# Side-chain replacements in a minibinder against an Aeromonas AraC family regulator

The target is an AraC family transcriptional regulator from Aeromonas, possibly a single domain of the full protein.

Target sequence: MQGYILKNLSKKISIDELAAFVDLNPSYATTLFRKEVGLSPVEFIVSKRIEYVKFLLVTTNKPILDIAMDAGFGSSSRFYDAFTAAVNLTPVAYRKKHSKHHM

Starting binder sequence (89 residues): MKEELKRKFEEAARIGEEILKEGGTSKELLEEYKETLAEISSRIDPSGSEEAFLLQMQLMFAEIFFRRNDLERARKVLSKFEKSAEKVL

This is the structural model for those sequences.
Amino acid sequence: MQGYILKNLSKKISIDELAAFVDLNPSYATTLFRKEVGLSPVEFIVSKRIEYVKFLLVTTNKPILDIAMDAGFGSSSRFYDAFTAAVNLTPVAYRKKHSKHHM
Amino acid sequence: MKEELKRKFEEAARIGEEILKEGGTSKELLEEYKETLAEISSRIDPSGSEEAFLLQMQLMFAEIFFRRNDLERARKVLSKFEKSAEKVL
Repeated sequence: MQGYILKNLSKKISIDELAAFVDLNPSYATTLFRKEVGLSPVEFIVSKRIEYVKFLLVTTNKPILDIAMDAGFGSSSRFYDAFTAAVNLTPVAYRKKHSKHHM
Repeated sequence: MKEELKRKFEEAARIGEEILKEGGTSKELLEEYKETLAEISSRIDPSGSEEAFLLQMQLMFAEIFFRRNDLERARKVLSKFEKSAEKVL
């Protein structure tokens, strides 16, 4: 068992606060944001964290799960799913491909 | 660095106020606002507080309202943003 580390990235806390801030219900706020931005608010944050993971995979030798935790992912399975969906490679494969020519 | 991020948030708010004063029709100001949001995005530490992402998304909603000609909601968002940003930044 990989352990329950941890802090699951909440898919909802920021949405409720954001929707209240802009005076919209959460469902409509998500729909509007996705229409105008191309990603839901949660997906927007996840995409930023995946870019950070890619940077750390190339520039460090840290274990992959430590990098995921450093980037704010709280579940290893959600991290691997999100990374693979965004990058079309596993984190190990991505590191291997891009670190091969590292000086 | 938190100070540069703070300056960019303040810059976005100033441009937003200019858009409101002009009545929301300047494509140049709208594009300048969008570019400032992109600079904010590049300066947020993704491993840090979710509050910076929340502030960014508040400003992105103001842009959405500008582009939809909803100046009343855009004004309300920017006013609330300034109070919110004082507490975090």

The target's site is a largely helical, hydrophobic surface that includes Leu18, Phe21, Val22, Phe33, Phe44 and Ile45, bordered by the charged Asp23, Glu36, Lys48 and Arg49. The binder lays helix 3 across it, flanked by helices 2 and 4. Nothing here is measured: all structures and effects on binding are computed predictions. Replaced residues always belong to the binder, and the partners they touch to the target.

## Round 1: Leu54Gly and Lys80Arg

In the starting design, the first running best, Leu54 (helix 3) rests on target Leu18, and Lys80 (helix 4) hydrogen-bonds to the backbone of target Phe21. The variant ranks worse. Arg80 trades that bond for a salt bridge to target Glu17, while Gly54 loses the Leu18 contact and may loosen the helix.

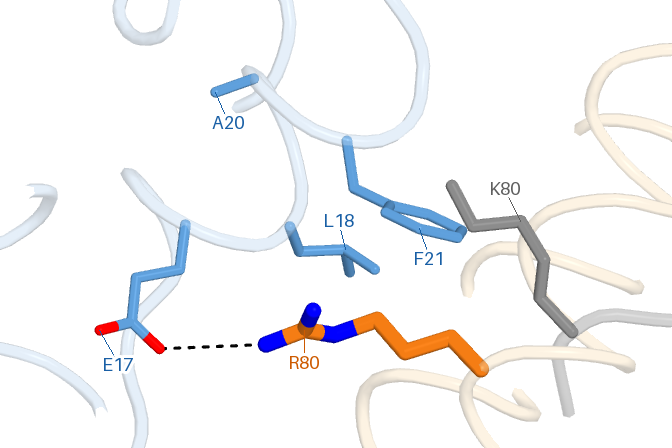
Lys80Arg near target Glu17 and Phe21, with the old side chain gray, the new one orange and target residues blue. In every panel, a dashed line is a polar contact in that particular model; only those that persist from model to model count as bonds in the text.

## Round 2: Pro46Glu, Ser47Gly and Lys80Glu

In helix 2, Pro46 and Ser47 touch target Tyr52, and the Pro46 backbone hydrogen-bonds to Arg49; Lys80 bonds to Phe21. Predicted binding is reduced. Glu46 meets target Phe55 instead and Gly47 only grazes Tyr52. The loss of both hydrogen bonds may contribute.

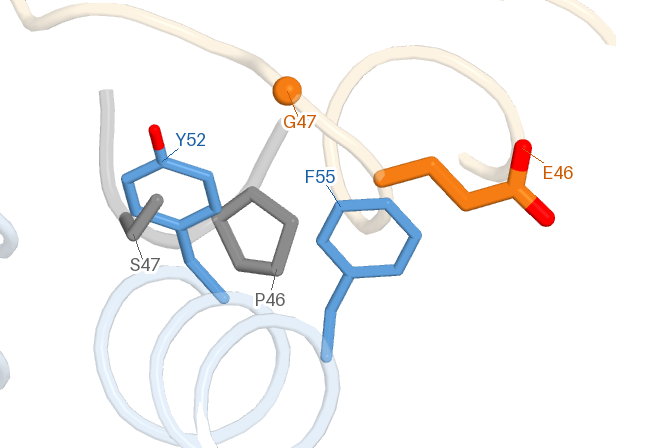
Pro46Glu and Ser47Gly near target Tyr52 and Phe55, with the old binder superposed on the new pose.

## Round 3: Ser47Asp, Glu50His and Gln56Ile

Ser47 contacts target Tyr52; in helix 3, Glu50 forms a salt bridge with Arg49 and Gln56 touches Phe44. The result is a large predicted loss. His50 turns toward target Ile13 and Glu17, and Ile56 has no lasting partner. The broken salt bridge is a plausible cause.

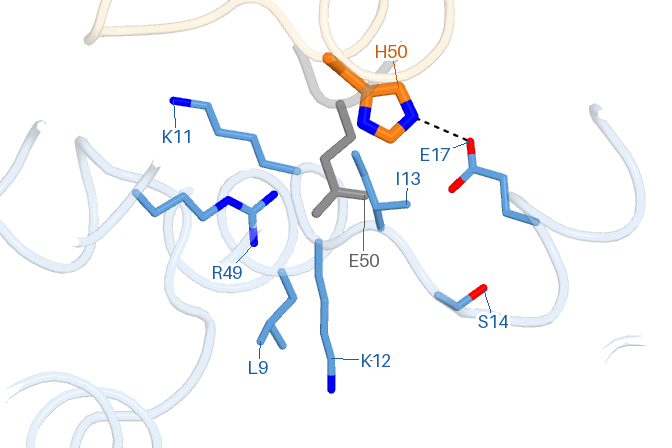
Glu50His among target Ile13, Glu17 and Arg49.

## Round 4: Glu50Tyr and Val77Ile

Glu50 pairs with target Arg49, and Val77 (helix 4) sits against Val22. This design ranks far worse. Tyr50 reaches target Ile13 and Glu17, while Ile77 scarcely meets Val22. As with histidine, the ring's new contacts seem a poor substitute for the charge pair.

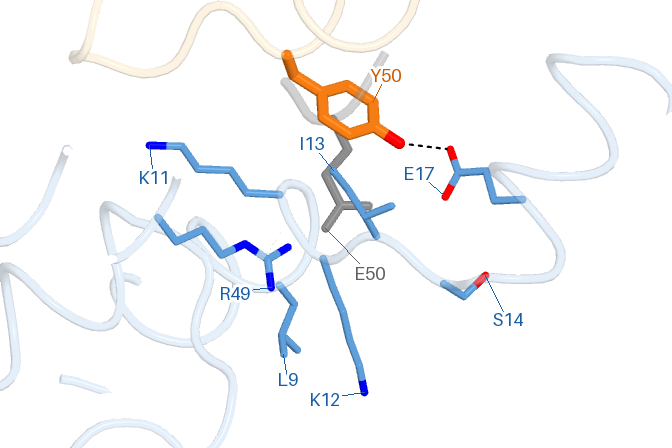
Glu50Tyr among target Ile13, Glu17 and Arg49.

## Round 5: Pro46Ala, Phe61Arg and Phe65Ile

Pro46 touches target Arg49 and Tyr52. In helix 3, Phe61 nestles among Leu18, Val22, Ala29 and Phe33, and Phe65 covers Val22 and Leu24. The combination is expected to hurt greatly. No reliable binding arrangement emerges, possibly because Arg61 would bury a charge in a hydrophobic pocket.

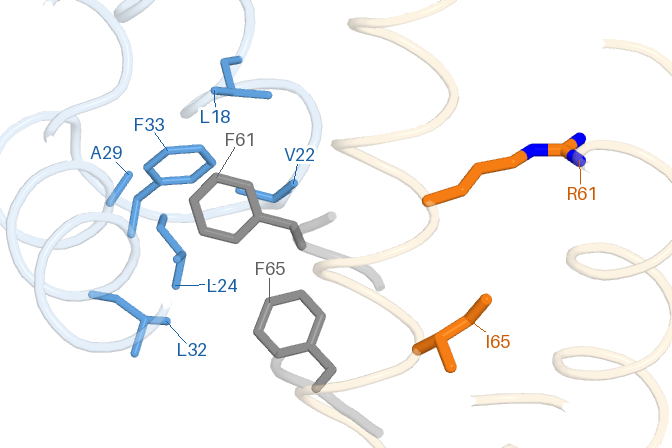
Phe61Arg and Phe65Ile, superposed on the earlier pose, near target Val22, Leu24 and Phe33.

## Round 6: Arg68Glu and Arg73Met

Arg68 (helix 3) touches target Leu32 and pairs with Glu36, close to the like-charged Lys35; Arg73 (helix 4) brushes Leu24. Predicted binding is sharply reduced. The binder cannot be placed with confidence, and repulsion between Glu68 and target Glu36 is one possible reason.

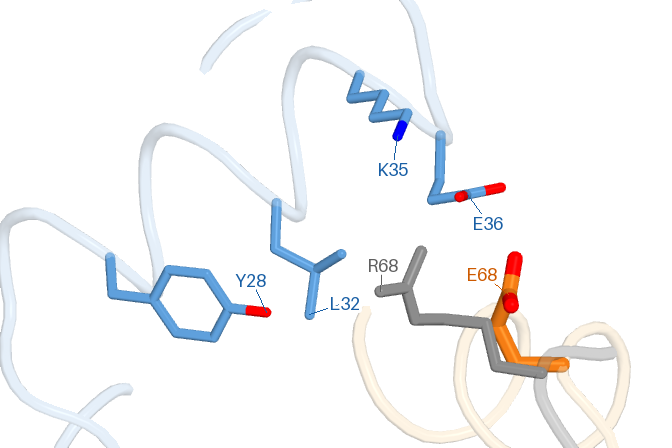
Arg68Glu, superposed on the earlier pose, near target Lys35 and Glu36.

## Round 7: Leu54Phe and Lys80Arg

Leu54 contacts target Leu18, and Lys80 bonds to Phe21. Predicted binding is essentially unchanged, so the running best stands. Phe54 spreads over target Ile13, Glu17 and Leu18, and Arg80 keeps the bond while pairing with Asp23. The contacts do not explain why these additions bring no gain.

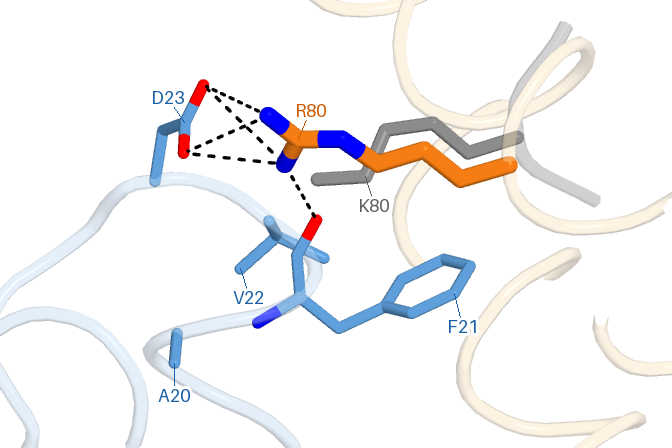
Lys80Arg beside target Phe21 and Asp23.

## Round 8: Phe61Asn and Ile64Leu

Phe61 fills its hydrophobic pocket, and Ile64, a turn along, touches target Leu32, Phe33 and Glu36. A large predicted loss follows. The modelled placement is again uncertain, and a small polar asparagine is probably ill suited to the pocket.

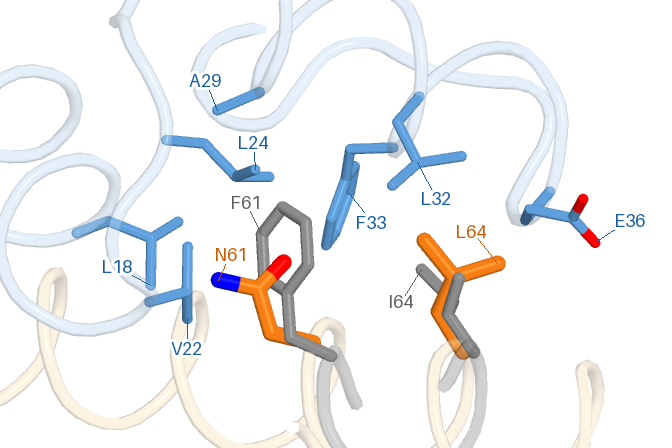
Phe61Asn and Ile64Leu, superposed on the earlier pose, near target Leu18, Leu32 and Phe33.

## Round 9: Pro46Met, Met57Leu and Val77Ala

Pro46 meets target Arg49 and Tyr52, and Val77 meets Val22. Met57, central in helix 3, reaches Leu18, Phe33, Pro41, Phe44 and Ile45. The variant ranks worse. Met46 moves to target Phe55, Leu57 misses Pro41 and Ala77 leaves Val22, suggesting a cost from thinner hydrophobic packing.

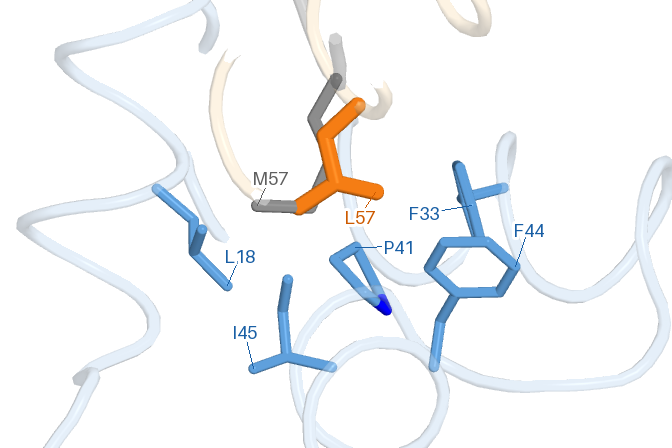
Met57Leu among target Phe33, Pro41 and Phe44.

## Round 10: Leu54Asp and Gln58Lys

Leu54 lies on target Leu18, and Gln58, a turn away, on Phe21. Predicted binding is improved, and this design becomes the running best. Asp54 makes little contact, but Lys58 spans Leu18 and Phe21, and binder Glu50 gains hydrogen bonds to the backbone of target Lys11 and Ile13. Lysine's long aliphatic stem may take over the packing that leucine provided.

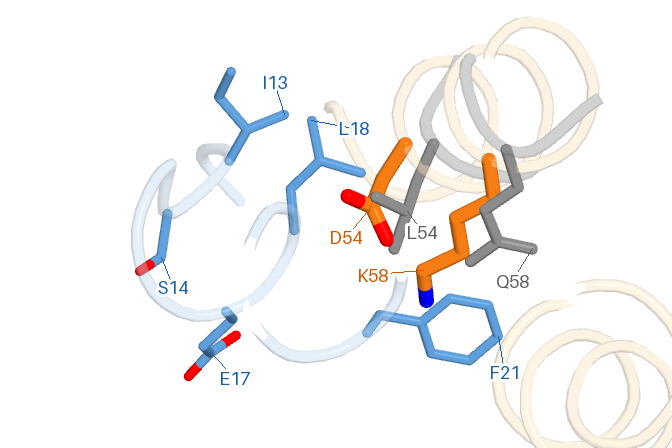
Leu54Asp and Gln58Lys near target Ile13, Leu18 and Phe21.

## Round 11: Glu51Gln and Gln56Asn

In the new running best, binder Glu51 (helix 3) touches target Lys11, and Gln56 touches Phe44. The pair is expected to hurt. Gln51 disengages, the shorter Asn56 hardly reaches Phe44, and binder Glu50 loses its backbone bond to Lys11. A looser hold on that target loop may be responsible.

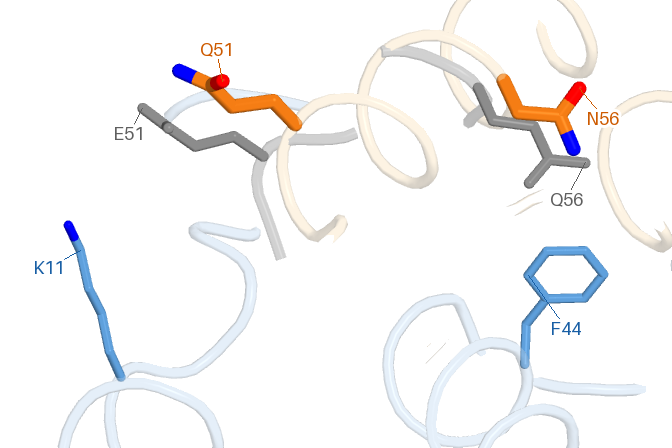
Glu51Gln and Gln56Asn with target Lys11 and Phe44.

## Round 12: Glu50Gln and Arg73Phe

Glu50 engages target Arg49, Ile45 and the Lys11–Ile13 loop, while Arg73 rests on Leu24. The design ranks far worse. Phe73 retains Leu24, but Gln50 only skims Arg49. Because glutamine resembles glutamate in size, the missing charge is a likely factor.

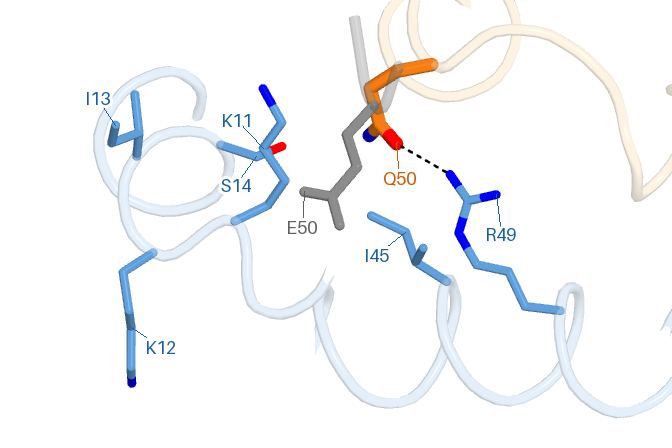
Glu50Gln near target Lys11, Ile13 and Arg49.

## Round 13: Ser47His and Phe81Val

Ser47 now touches target Ala71, and Phe81 (helix 4) grazes Phe21. The outcome is a predicted loss. Val81 settles against Phe21, but His47 makes only faint contact with Tyr52. Nearby, binder Pro46 loses packing against Arg49, and Ser49 against Lys11, so the bulkier histidine may disturb this edge.

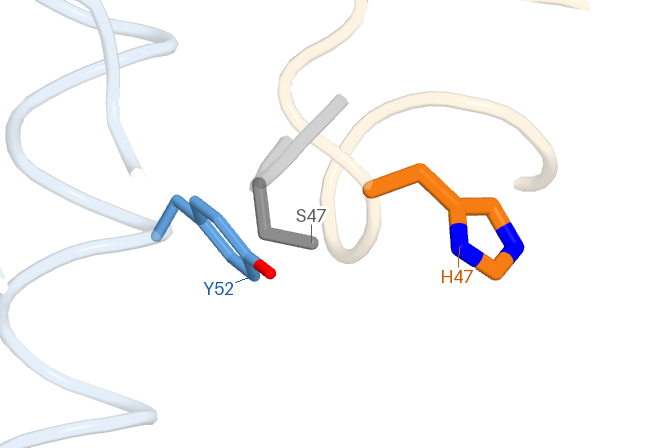
Ser47His beside target Tyr52, with the old binder superposed on the new pose.

## Round 14: Pro46Met, Met57Leu and Val77Ala

The round 9 replacements recur, now alongside Asp54 and Lys58. Pro46 and Val77 have the same partners as before, and Met57 also reaches target Ile13. Predicted binding is greatly reduced. The binder shifts, Met46 meets Phe55, Leu57 loses Ile13 and Leu18, and Ala77 makes only marginal contact. Poorer central packing is again a likely contributor.

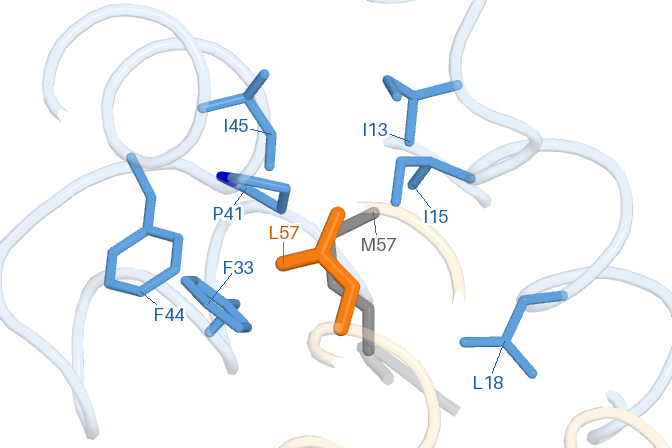
Met57Leu among target Ile13, Leu18 and Phe33.

## Round 15: Asp45Ser, Pro46Met and Phe53Leu

Asp45 (helix 2) has no stable partner, Pro46 contacts target Arg49 and Tyr52, and Phe53 (helix 3) touches Ile45 and Lys48. Together the replacements give a predicted gain and join the running best. Leu53 adds target Ile13 and Phe44, Met46 reaches Phe55 and Ser45 brushes it. The binder's Ser47 backbone bonds to Tyr52, although some contact with Lys11 is lost. Leucine may fit more snugly than the ring, but no replacement can be credited alone.

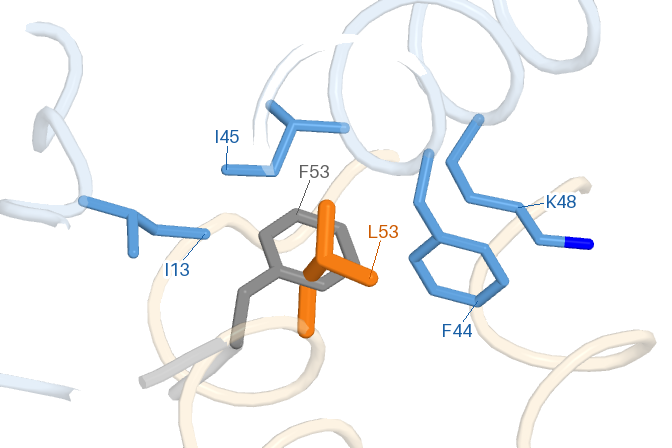
Phe53Leu among target Ile13, Phe44, Ile45 and Lys48.

## Round 16: Gly48Ala and Glu50Asp

Gly48, in the loop before helix 3, lightly touches target Tyr52, and Glu50 pairs with Arg49. The variant ranks worse. Asp50 keeps the salt bridge and Ala48 meets Tyr52, but binder Ser47 loses its bond to that tyrosine. The loop may need glycine's flexibility, or position 50 glutamate's reach.

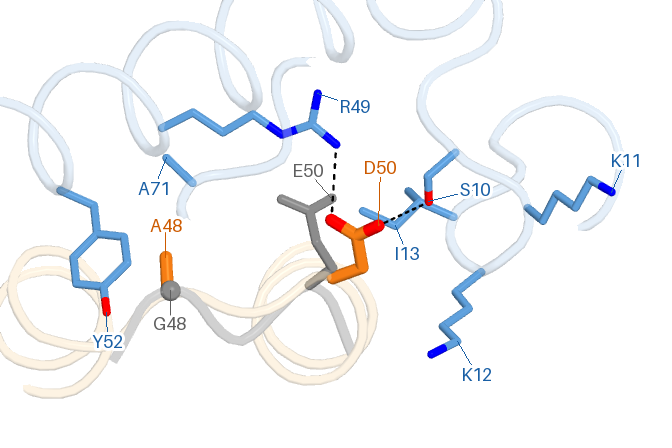
Gly48Ala and Glu50Asp near target Lys12, Arg49 and Tyr52.

## Round 17: Lys8Leu, Ser47Ala and Met57Leu

Lys8 (helix 1) has no consistent target contact, Ser47 bonds to Tyr52, and Met57 occupies the hydrophobic center. These replacements are expected to hurt. Leu8 stays unengaged, Ala47 loses the bond, and Leu57 misses target Leu18 and Pro41. Branched leucine apparently cannot reproduce methionine's extended fit.

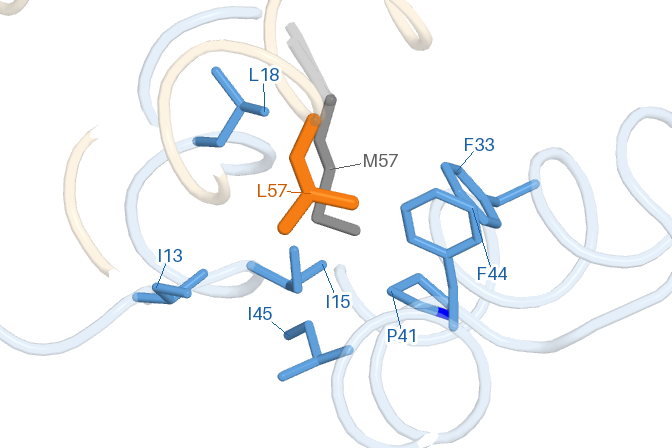
Met57Leu among target Leu18, Phe33 and Pro41.

## Round 18: Met46Trp, Gly48Trp and Ile64Tyr

Met46 touches target Phe55, Gly48 grazes Tyr52, and Ile64 lies against Leu32, Phe33 and Glu36. The predicted loss is large. Trp46 keeps Phe55 and Trp48 packs broadly, but Tyr64 loses Phe33 and binder Ser47 its bond to Tyr52. The bulky rings may prevent close seating.

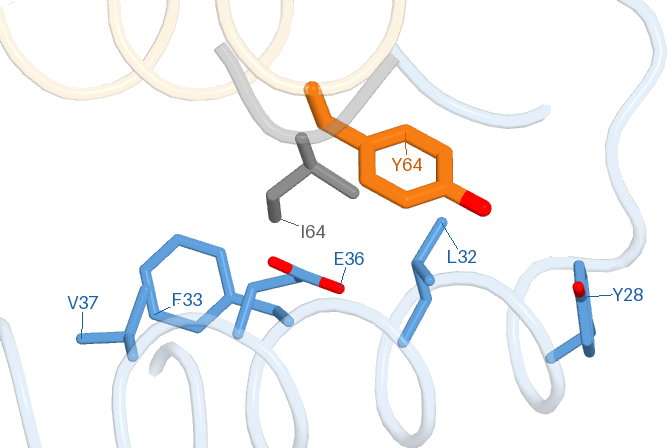
Ile64Tyr beside target Leu32, Phe33 and Glu36.

## Round 19: Met57Trp, Phe61Val and Lys80Trp

Met57 and Phe61 share target Leu18 and Phe33, while Lys80 bonds to Phe21. The design ranks far worse. Trp57 leaves target Pro41, Phe44 and Ile45, Val61 retains only Leu18, and Trp80 packs without the hydrogen bond. The hydrophobic center is probably poorly filled.

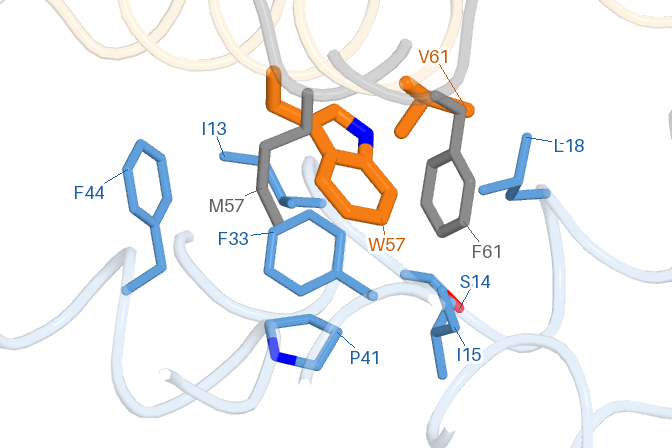
Met57Trp and Phe61Val near target Ile13, Leu18 and Phe33.

## The final design and what the target favors

The best design overall comes from round 15. It carries Asp45Ser, Pro46Met, Phe53Leu, Leu54Asp and Gln58Lys, ranks far better than the start, and has a confidently predicted interface.

Final binder sequence: MKEELKRKFEEAARIGEEILKEGGTSKELLEEYKETLAEISSRISMSGSEEALDLQMKLMFAEIFFRRNDLERARKVLSKFEKSAEKVL

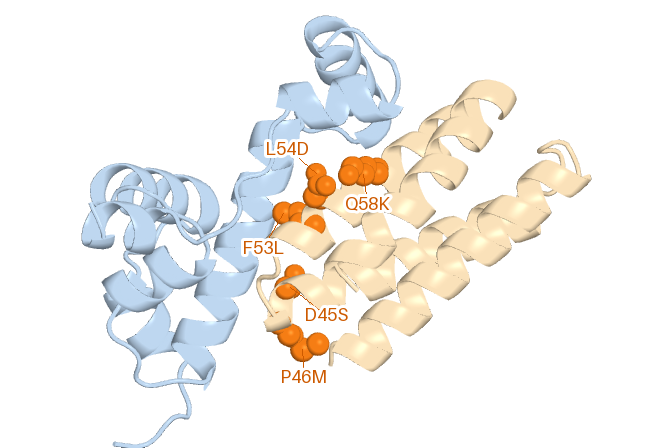
The final complex, with the target pale blue, the binder pale orange and side chains that differ from the start as orange spheres.

Every round combines replacements, so preferences at single positions are inferences. The predictions favor a hydrophobic face on binder helix 3, with flexible Met57 and aromatic Phe61 at its center, supported by Leu53, Met60, Ile64 and Phe65. Complementary charges flank it: binder Glu50 faces target Arg49, and binder Arg68 faces target Glu36. At the edges, the favored combinations place Lys58, accompanied by Asp54, over target Leu18 and Phe21, and Met46 against target Phe55, although Met46 also occurs in designs that rank worse.

The predictions disfavor removing the binder's negative charge at 50, reversing the charge at 68, placing small or polar residues at 61, using leucine or tryptophan at 57, and crowding the region around Gly48. Extra contacts at the rim do not appear to make up for losing the central packing or the flanking salt bridges.